Learning a helical, greasy binding site one swap at a time

The most distinctive residue at this site is a tryptophan, the only one in the target, which sits beside a long helix lined with leucines, isoleucines, lysines and arginines. The target is a MerR family transcriptional regulator from Aquitalea, possibly just one domain of it; proteins of this family bind DNA and control transcription. The binder is a small protein of 90 residues. Everything below, structures and changes in binding alike, is a model's computed prediction, and none of it has been measured.

Target sequence: MRIGELADQMGMTRDAIRFYERIGLIKPERGPEGSHGYRRYDGSAVRRLGLIRKAKALGFSLGEIQELLDAWANHSFRPEQKRAVIADKIGVIERKILELQELSSELKLALAGIRDECQ

Starting binder sequence: HHHHEEEEERRRRIEALIRLLEFLIERLERMLEELDREEARAYEDGRSPEEAYDRLEELMDDLMEARDLAEAIQELVEAIREAMEELEEQ

The predicted pose of the binder on its target:
């Protein structure tokens, strides 16, 4: 599909799609020598744009998104720091669980205290 | 005394909300366990690029779900605190 159709389908501006292409996050359809004078995109570009959207919603930086997509595209798990990007987001959830468990215990104790004062 | 009966009913309601809170936290813990397994599988060798992206997308979807549940649980905590403050005022 052409960039206009891609932009409409993804709910993105053409400028955003051109930016992602410029920095290597998406690629136009791979062609042999003498490729076309216009840019066309396939399901791979749609797939990567969808992943970019989800990653941004999760708070990944552009640099983190580049590292993530590059590592996965090449099947290479480069240094532990690239893997740490995902682990960091999981760690946020883990720390939140610990906080909520503490709050739950505090609420139970507080409620018990109210009952004792009424008697 | 009508106030005592109403107070006891409010306490039972708060106790039920705290039980719901505990249940949702346990569910979030299980989601975290699955996230850890999904991450481990996502780094496994031998996958096609397409399969690798499938695992990454699944992981991102599950991260978003866990985040949304955590936010909902936080809202429940705040609702329980408010209910308890009202109980103390009586």
């Amino acid at each position: 599909m052409r960039i206009g159709e891609l932009a409409d389908q993804m709910g993105m501006t053409r400028d955003a799609i051109r930016f992602y292409e410029r920095i290597g996050l998406i690629k136009p359809e791979r062609g042999p020598e003498g490729s076309h004078g216009y840019r066309r995109y396939d399901g791979s570009a749609v797939r990567r744009l969808g992943l970019i959207r989800k990653a941004k919603a999760l708070g990944f930086s552009l640099g983190e998104i580049q590292e993530l997509l590059d590592a996965w595209a090449n099947h290479s798990f480069r240094p532990e720091q690239k893997r740490a990007v995902i682990a960091d987001k999981i760690g946020v959830i883990e720390r939140k669980i610990l906080e909520l468990q503490e709050l739950s215990s505090e609420l139970k104790l507080a409620l018990a205290g109210i009952r004792d004062e009424c008697q | 005394h009508h106030h005592h009966e109403e107070e006891e009913e409010r306490r039972r309601r708060i106790e039920a909300l705290i039980r719901l809170l505990e249940f949702l936290i346990e569910r979030l813990e299980r989601m975290l366990e699955e996230l850890d397994r999904e991450e481990a599988r996502a780094y496994e060798d031998g996958r096609s690029p397409e399969e690798a992206y499938d695992r990454l997308e699944e992981l991102m979807d599950d991260l978003m779900e866990a985040r949304d549940l955590a936010e909902a649980i936080q809202e429940l905590v705040e609702a329980i605190r408010e209910a308890m403050e009202e109980l103390e005022e009586q």

Two long binder helices, joined by a loop, lie against the target. In the starting model, helix 1 runs along the target's long helix, from near Ile86 to Arg115, with leucines and isoleucines facing its greasy side and glutamates near its basic residues. Helix 2 covers some of the same helix and also reaches the target's Arg47, Lys54, Leu58 and Leu68. Each variant below is compared with the parent sequence, meaning the best design so far. Try guessing each result before reading on.

The first variant is L28M + D54E. Binder Leu28, in helix 1, rests against the target's Ile97, and binder Asp54, in helix 2, forms a salt bridge with the target's Arg47. The pair is predicted to be strongly damaging, so the parent sequence stays as it was. Met28 still meets Ile97, but Glu54 hardly reaches Arg47. The weakened charge pair may be part of the reason, though the two swaps were not separated.

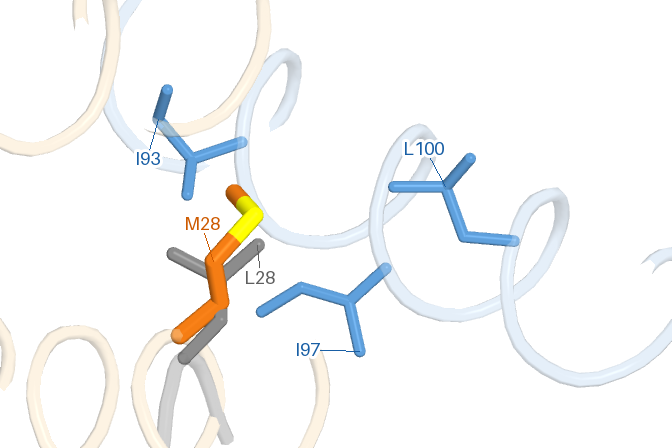
L28M in helix 1, with the old side chain in gray, the new one in orange and the target's Ile93, Ile97 and Leu100 in blue. Throughout, dashed lines are the polar contacts of just the one model drawn; some don't hold up in repeat predictions, and the text doesn't count them.

Next comes Y43F + M60F. Binder Tyr43, in the loop, lies against the target's Trp72 and Arg83 and hydrogen-bonds to the backbone of Arg83. Binder Met60, in helix 2, touches the target's Lys54, Ala55 and Leu58. This variant is expected to be a stronger binder, and both swaps are carried forward. Phe43 gives up the hydrogen bond and settles on Lys82, Arg83 and Ile86. Phe60 keeps Met60's contacts and adds the target's Leu51, Phe60 and Leu68. A broad aromatic face probably suits this greasy patch, but the credit is shared between the swaps.

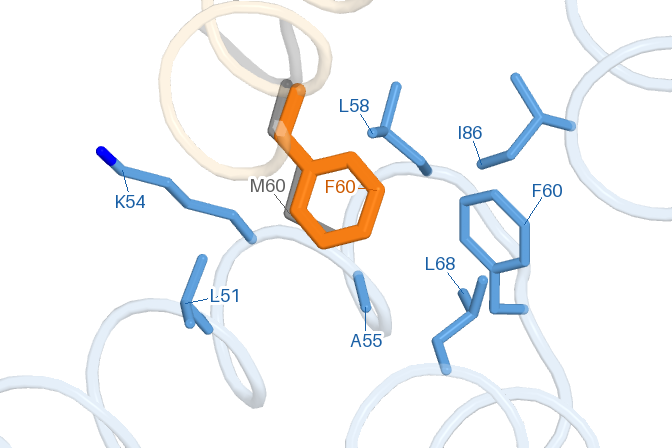
M60F in helix 2, beside the target's Leu51, Lys54, Ala55, Leu58, Phe60, Leu68 and Ile86.

L32V + L63M trims one greasy side chain and reshapes another. Binder Leu32, in helix 1, touches the target's Ile93, Glu94 and Ile97; binder Leu63, in helix 2, touches Leu58, Lys89 and Ile90. Computed binding stays about level, and the parent sequence is kept. Val32 holds all three of its contacts, while Met63 holds its own and adds the target's Phe60. All four side chains are nonpolar, which may be why little changes.

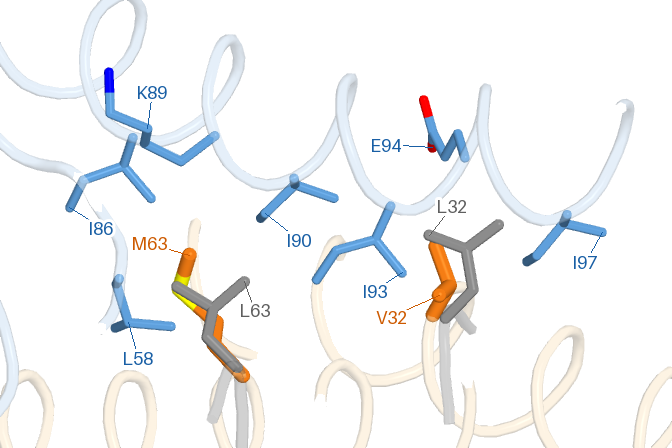
L32V and L63M, near the target's Leu58, Ile86, Lys89, Ile90, Ile93, Glu94 and Ile97.

V77A + M84I falls in helix 2, over the far half of the target's long helix. Binder Val77 lies on the target's Leu103 and Leu107, and binder Met84 on Ala110, Leu111 and Ile114. The variant is predicted to be tolerated, with no clear gain, and is not carried forward. Ala77 keeps only Leu103, while Ile84 shifts to Leu107 and Ala110. Some contact is lost, yet the surface stays nonpolar, which may soften the effect.

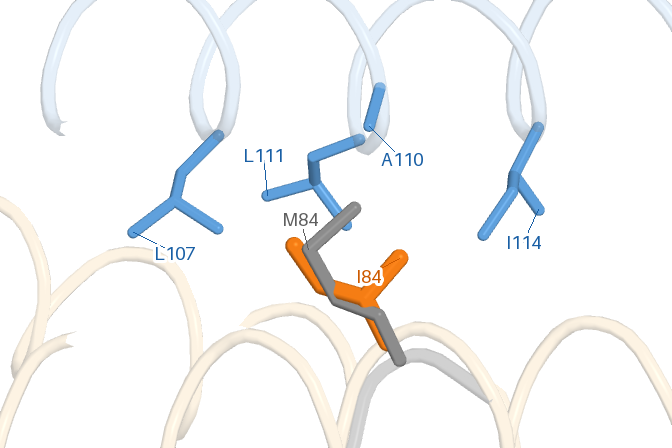
M84I in helix 2, near the target's Leu107, Ala110, Leu111 and Ile114.

M84F + E88R returns to that end of helix 2. Met84 has the contacts just described, and binder Glu88 lies against the target's Ile114. Computed binding is again about the same, so the parent sequence does not change. Phe84 covers all of Met84's neighbors plus Leu107, whereas Arg88 finds no lasting partner on the target. The contacts do not show why the wider reach of Phe84 brings no gain.

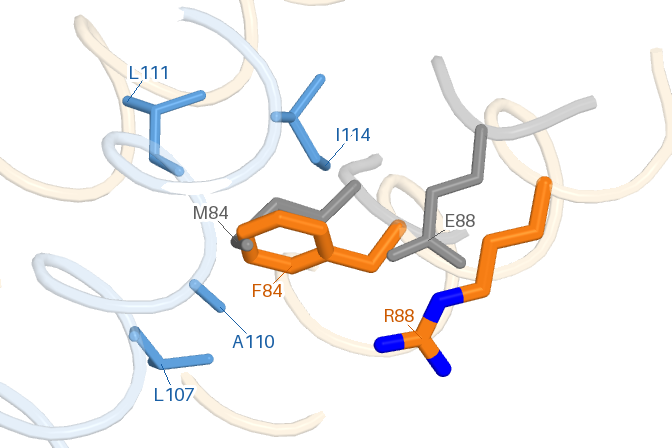
M84F and E88R in helix 2, near the target's Leu107, Ala110, Leu111 and Ile114.

L32V + Q74F brings back the valine at position 32 with a new partner. Leu32 touches the target's Ile93, Glu94 and Ile97, and binder Gln74, in helix 2, hydrogen-bonds to the target's Lys96. The pair is predicted to be advantageous, and both swaps join the parent sequence. Val32 keeps its contacts. Phe74 trades the hydrogen bond for contact with Lys96, Glu99, Leu100 and Leu103. Because L32V made no clear difference beside L63M, Q74F is the likelier contributor, perhaps through its larger nonpolar surface, but it was never tried alone.

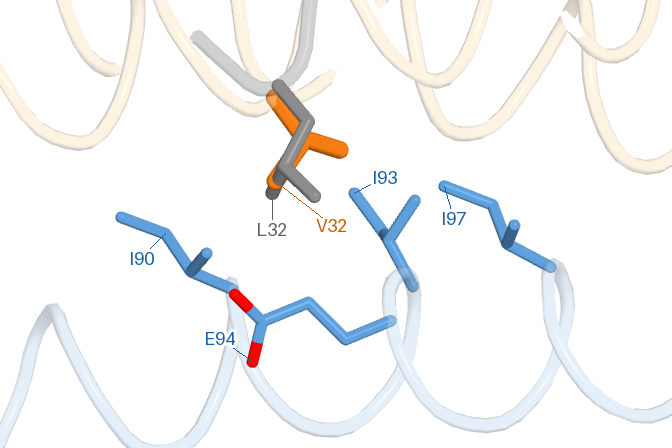
L32V in helix 1, near the target's Ile90, Ile93, Glu94 and Ile97.

I18L + F43R changes one residue in helix 1 and one in the loop. Binder Ile18 touches the target's Leu107 and Lys108. Binder Phe43 now rests among the target's Trp72, Pro79, Lys82, Arg83 and Ile86. Computed binding goes down, and the parent sequence stands. Leu18 keeps both contacts, but Arg43 keeps only Lys82 and sits close to Arg83, another positive charge. Repulsion and lost greasy contact are a reasonable inference for the drop.

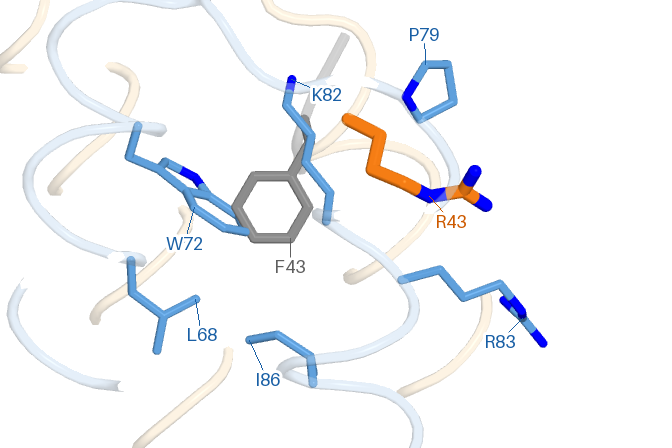
F43R in the loop, near the target's Leu68, Trp72, Pro79, Lys82, Arg83 and Ile86.

F60I + E88G tests two helix 2 positions. Binder Phe60 touches the target's Leu51, Lys54, Ala55, Leu58, Phe60 and Leu68, and Glu88 touches Ile114. This is expected to be a weaker binder and is set aside. Ile60 loses Ala55 and Leu68, and Gly88 has no lasting contact. The smaller, nonaromatic side chain at position 60 may fill the patch less well, though the glycine could also contribute.

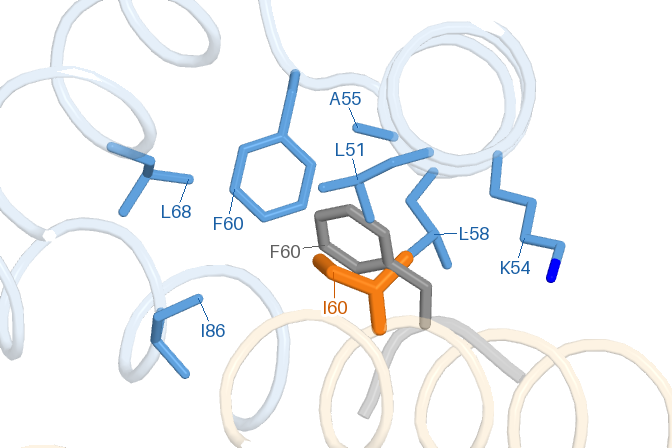
F60I in helix 2, near the target's Leu51, Lys54, Ala55, Leu58, Phe60, Leu68 and Ile86.

I18L + D36Y puts two swaps in helix 1. Ile18 lies on the target's Leu107 and Lys108, and binder Asp36 sits near the target's Glu94, negative beside negative. The variant is predicted to be tolerated, about level with the parent sequence, which is kept. Leu18 preserves its contacts. Tyr36 removes the charge clash, lies on Ile90 and Glu94, and hydrogen-bonds to Glu94. Why this apparent improvement in contacts earns nothing is not explained by the model's contacts.

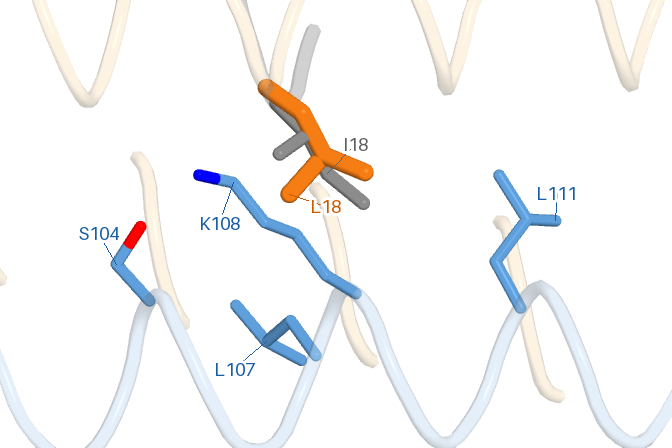
I18L in helix 1, near the target's Ser104, Leu107, Lys108 and Leu111.

H1S + D45P moves to the margins. Binder His1, at the start of the chain, has no lasting target contact, and binder Asp45, in the loop, only grazes the target's Phe77. Computed binding hardly moves, and neither swap is adopted. Ser1 and Pro45 make no lasting contact either, so there was little interaction to lose.

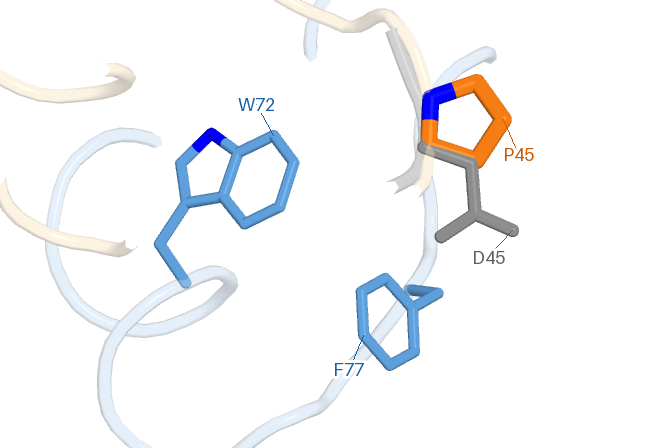
D45P in the loop, near the target's Trp72 and Phe77.

D36Y + E39F pairs the tyrosine at position 36 with a second aromatic in helix 1. Asp36 again faces the target's Glu94, and binder Glu39 touches Arg83 and Ile86. Computed binding goes down, and the parent sequence stays. Tyr36 makes the same contacts as before, while Phe39 keeps its two and gains Ile90. With D36Y tolerated beside I18L, suspicion falls on E39F. Losing a negative charge near Arg83 might matter, but that is a tentative reading.

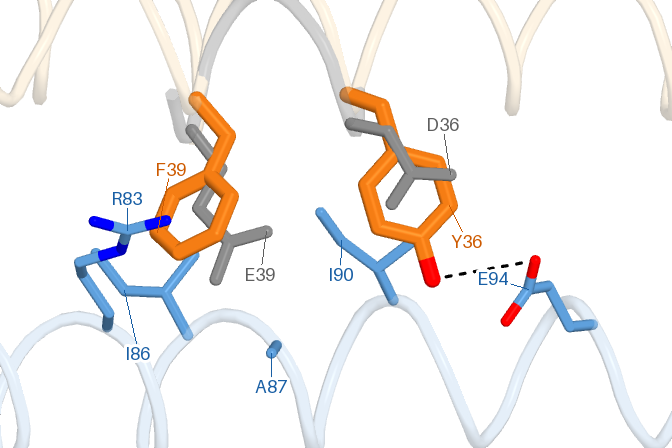
D36Y and E39F in helix 1, near the target's Arg83, Ile86, Ala87, Ile90 and Glu94.

D36Y + V77I tries the tyrosine once more, now with a larger side chain in helix 2. Asp36 sits near Glu94, and Val77 lies on the target's Leu103 and Leu107. The result is predicted to be neutral, and the parent sequence is retained. Tyr36 behaves as before, and Ile77 adds Leu100. Meanwhile binder Phe74 loses its contacts with the target's Lys96, Glu99 and Leu100, which may offset what Ile77 gains.

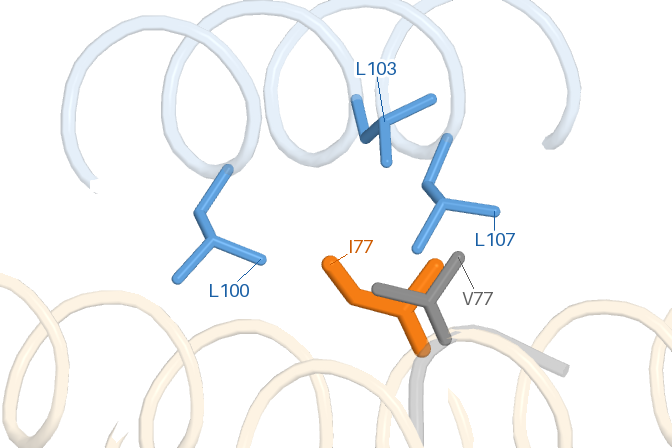
V77I in helix 2, near the target's Leu100, Leu103 and Leu107.

E22D + L56R changes an acid in helix 1 and a leucine in helix 2. Binder Glu22 forms a salt bridge with the target's Lys108, and binder Leu56 lightly brushes Leu51, Leu68 and Leu69. The pair is predicted to be severely damaging and goes no further. Asp22 keeps the salt bridge and adds a hydrogen bond to Ser104. Arg56 hydrogen-bonds to the backbone of Leu68 and lies on Trp72. Since Asp22 keeps its partner, the likelier problem is a positive charge in a greasy setting, though the swaps were not separated.

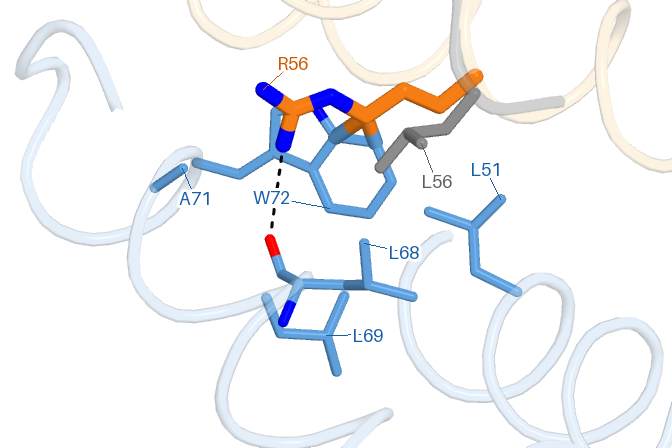
L56R in helix 2, near the target's Leu51, Leu68, Leu69, Ala71 and Trp72.

E39L + Y53L puts leucine at two sites. Glu39 touches the target's Arg83 and Ile86. Binder Tyr53, in helix 2, lies on Arg47, Arg48 and Leu51 and hydrogen-bonds to Arg48. Computed binding is about unchanged, and the parent sequence is kept. Leu39 adds Ala87 and Ile90, while Leu53 gives up both arginines and instead touches Leu51 and Trp72. New greasy contact may balance the lost polar contact. It also shows that losing the charge at position 39 need not be harmful.

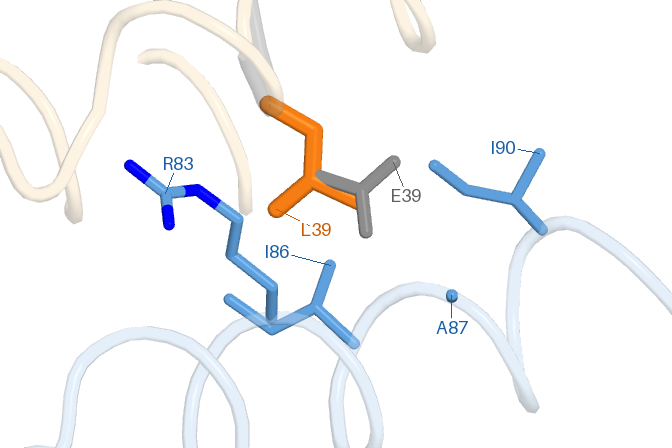
E39L in helix 1, near the target's Arg83, Ile86, Ala87 and Ile90.

E7M + F60M revisits position 60. Binder Glu7, in helix 1, just grazes the target's Cys118, and Phe60 holds its six neighbors. This variant is expected to be a weaker binder and is dropped. Met7 has no lasting contact, and Met60 retains only Lys54, Ala55 and Leu58. The lost aromatic contact is the likelier cause, since Glu7 did so little.

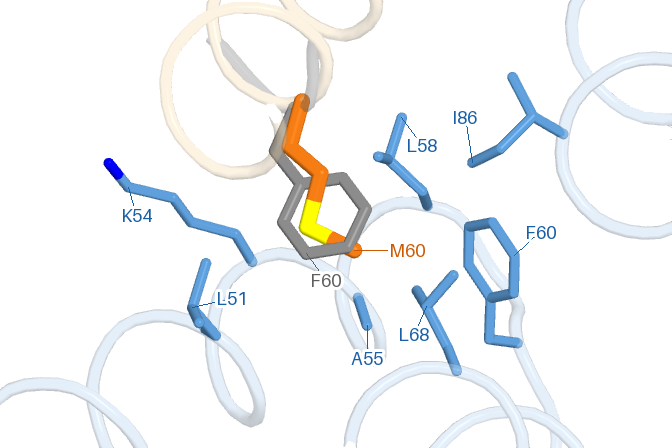
F60M in helix 2, near the target's Leu51, Lys54, Ala55, Leu58, Phe60, Leu68 and Ile86.

E7K + E15A alters two acids in helix 1. Glu7 grazes Cys118, while binder Glu15 lies on the target's Leu111 and forms a salt bridge with Arg115. The variant is predicted to be tolerated, but it offers no clear gain and is not adopted. Lys7 just grazes Ile114, and Ala15 keeps only a trace of Leu111. The Arg115 salt bridge therefore seems dispensable in the model, at least in this pairing.

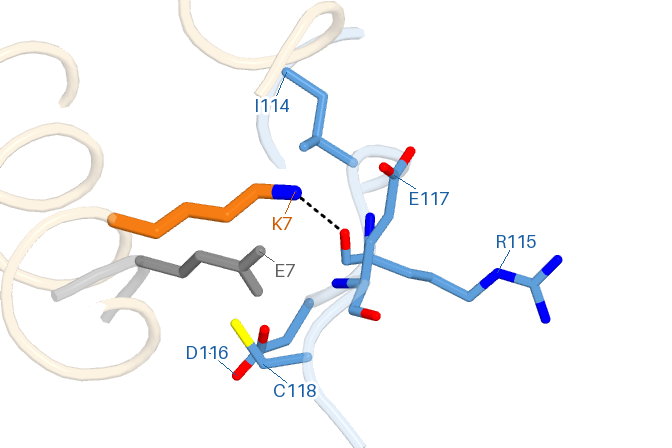
E7K in helix 1, near the target's Ile114, Arg115, Asp116, Glu117 and Cys118.

E15L + L63A joins a swap in each helix. Glu15 has the contacts just given, and Leu63 touches the target's Leu58, Lys89 and Ile90. Computed binding falls sharply, and the parent sequence stays. Leu15 still lies on Leu111 without the salt bridge, and Ala63 keeps only Leu58. As E15A also lost that salt bridge without clear harm, the small alanine at position 63 is the stronger suspect, but Leu15 is not cleared.

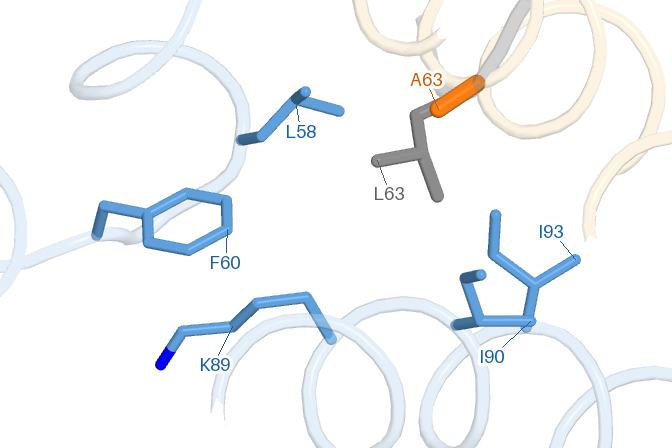
L63A in helix 2, near the target's Leu58, Phe60, Lys89, Ile90 and Ile93.

L21R + E44Y places a charge in helix 1 and an aromatic in the loop. Binder Leu21 lies on the target's Ser104, and binder Glu44 has no lasting contact. The pair is predicted to be strongly damaging, and the parent sequence is unchanged. Arg21 hydrogen-bonds to Ser104 and to the backbone of Leu100 and also touches Leu107; Tyr44 reaches Pro79. The added contacts do not explain the fall. A charge replacing a greasy side chain is a possible cause.

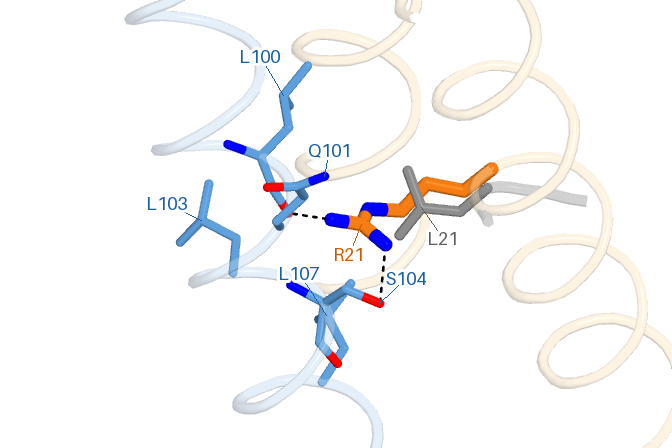
L21R in helix 1, near the target's Leu100, Gln101, Leu103, Ser104 and Leu107.

The best design overall is therefore the parent sequence set by L32V + Q74F on top of Y43F + M60F. With those four swaps, it is expected to be a stronger binder than the starting design.

Final binder sequence: HHHHEEEEERRRRIEALIRLLEFLIERLERMVEELDREEARAFEDGRSPEEAYDRLEELFDDLMEARDLAEAIFELVEAIREAMEELEEQ

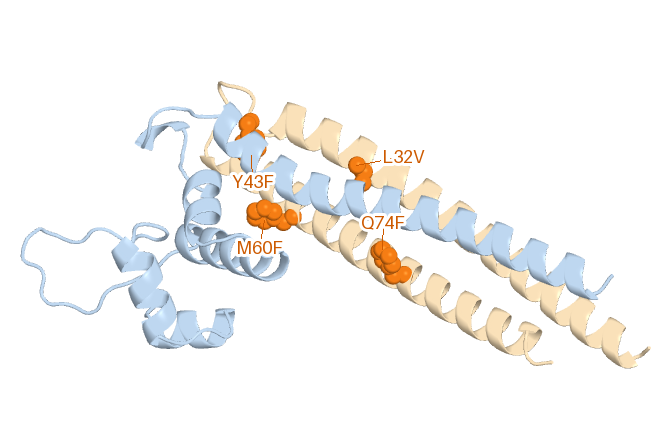
The whole final complex, with the target in pale blue, the binder in pale orange and the side chains that differ from the start as orange spheres.

What this target wants, according to the predictions, is a greasy binder face with aromatics in a few chosen places. The clearest case is position 60, where Phe is favored over Met and Ile beside the target's Leu51, Leu58 and Leu68, although every comparison included a second swap. Position 43 favors an uncharged aromatic near Trp72 and Ile86; arginine is best avoided there, next to Lys82 and Arg83. Phe74 looks helpful over Leu100 and Leu103, with its share of the credit unsettled.

Positions 21, 56 and 63 are best kept nonpolar. Arginine at 21 or 56 accompanied large predicted losses, as did alanine at 63, where methionine was tolerated. Positions 18, 32, 77 and 84 accept several nonpolar side chains with little predicted change. Position 39 tolerates leucine but probably not phenylalanine, so more greasy surface is not always better. Among the acids, Asp54 opposite Arg47 is worth keeping as a precaution, whereas Glu15 appears replaceable by alanine. A new contact is not a promise of tighter predicted binding: the predictions favor side chains whose size and charge both suit their neighbors.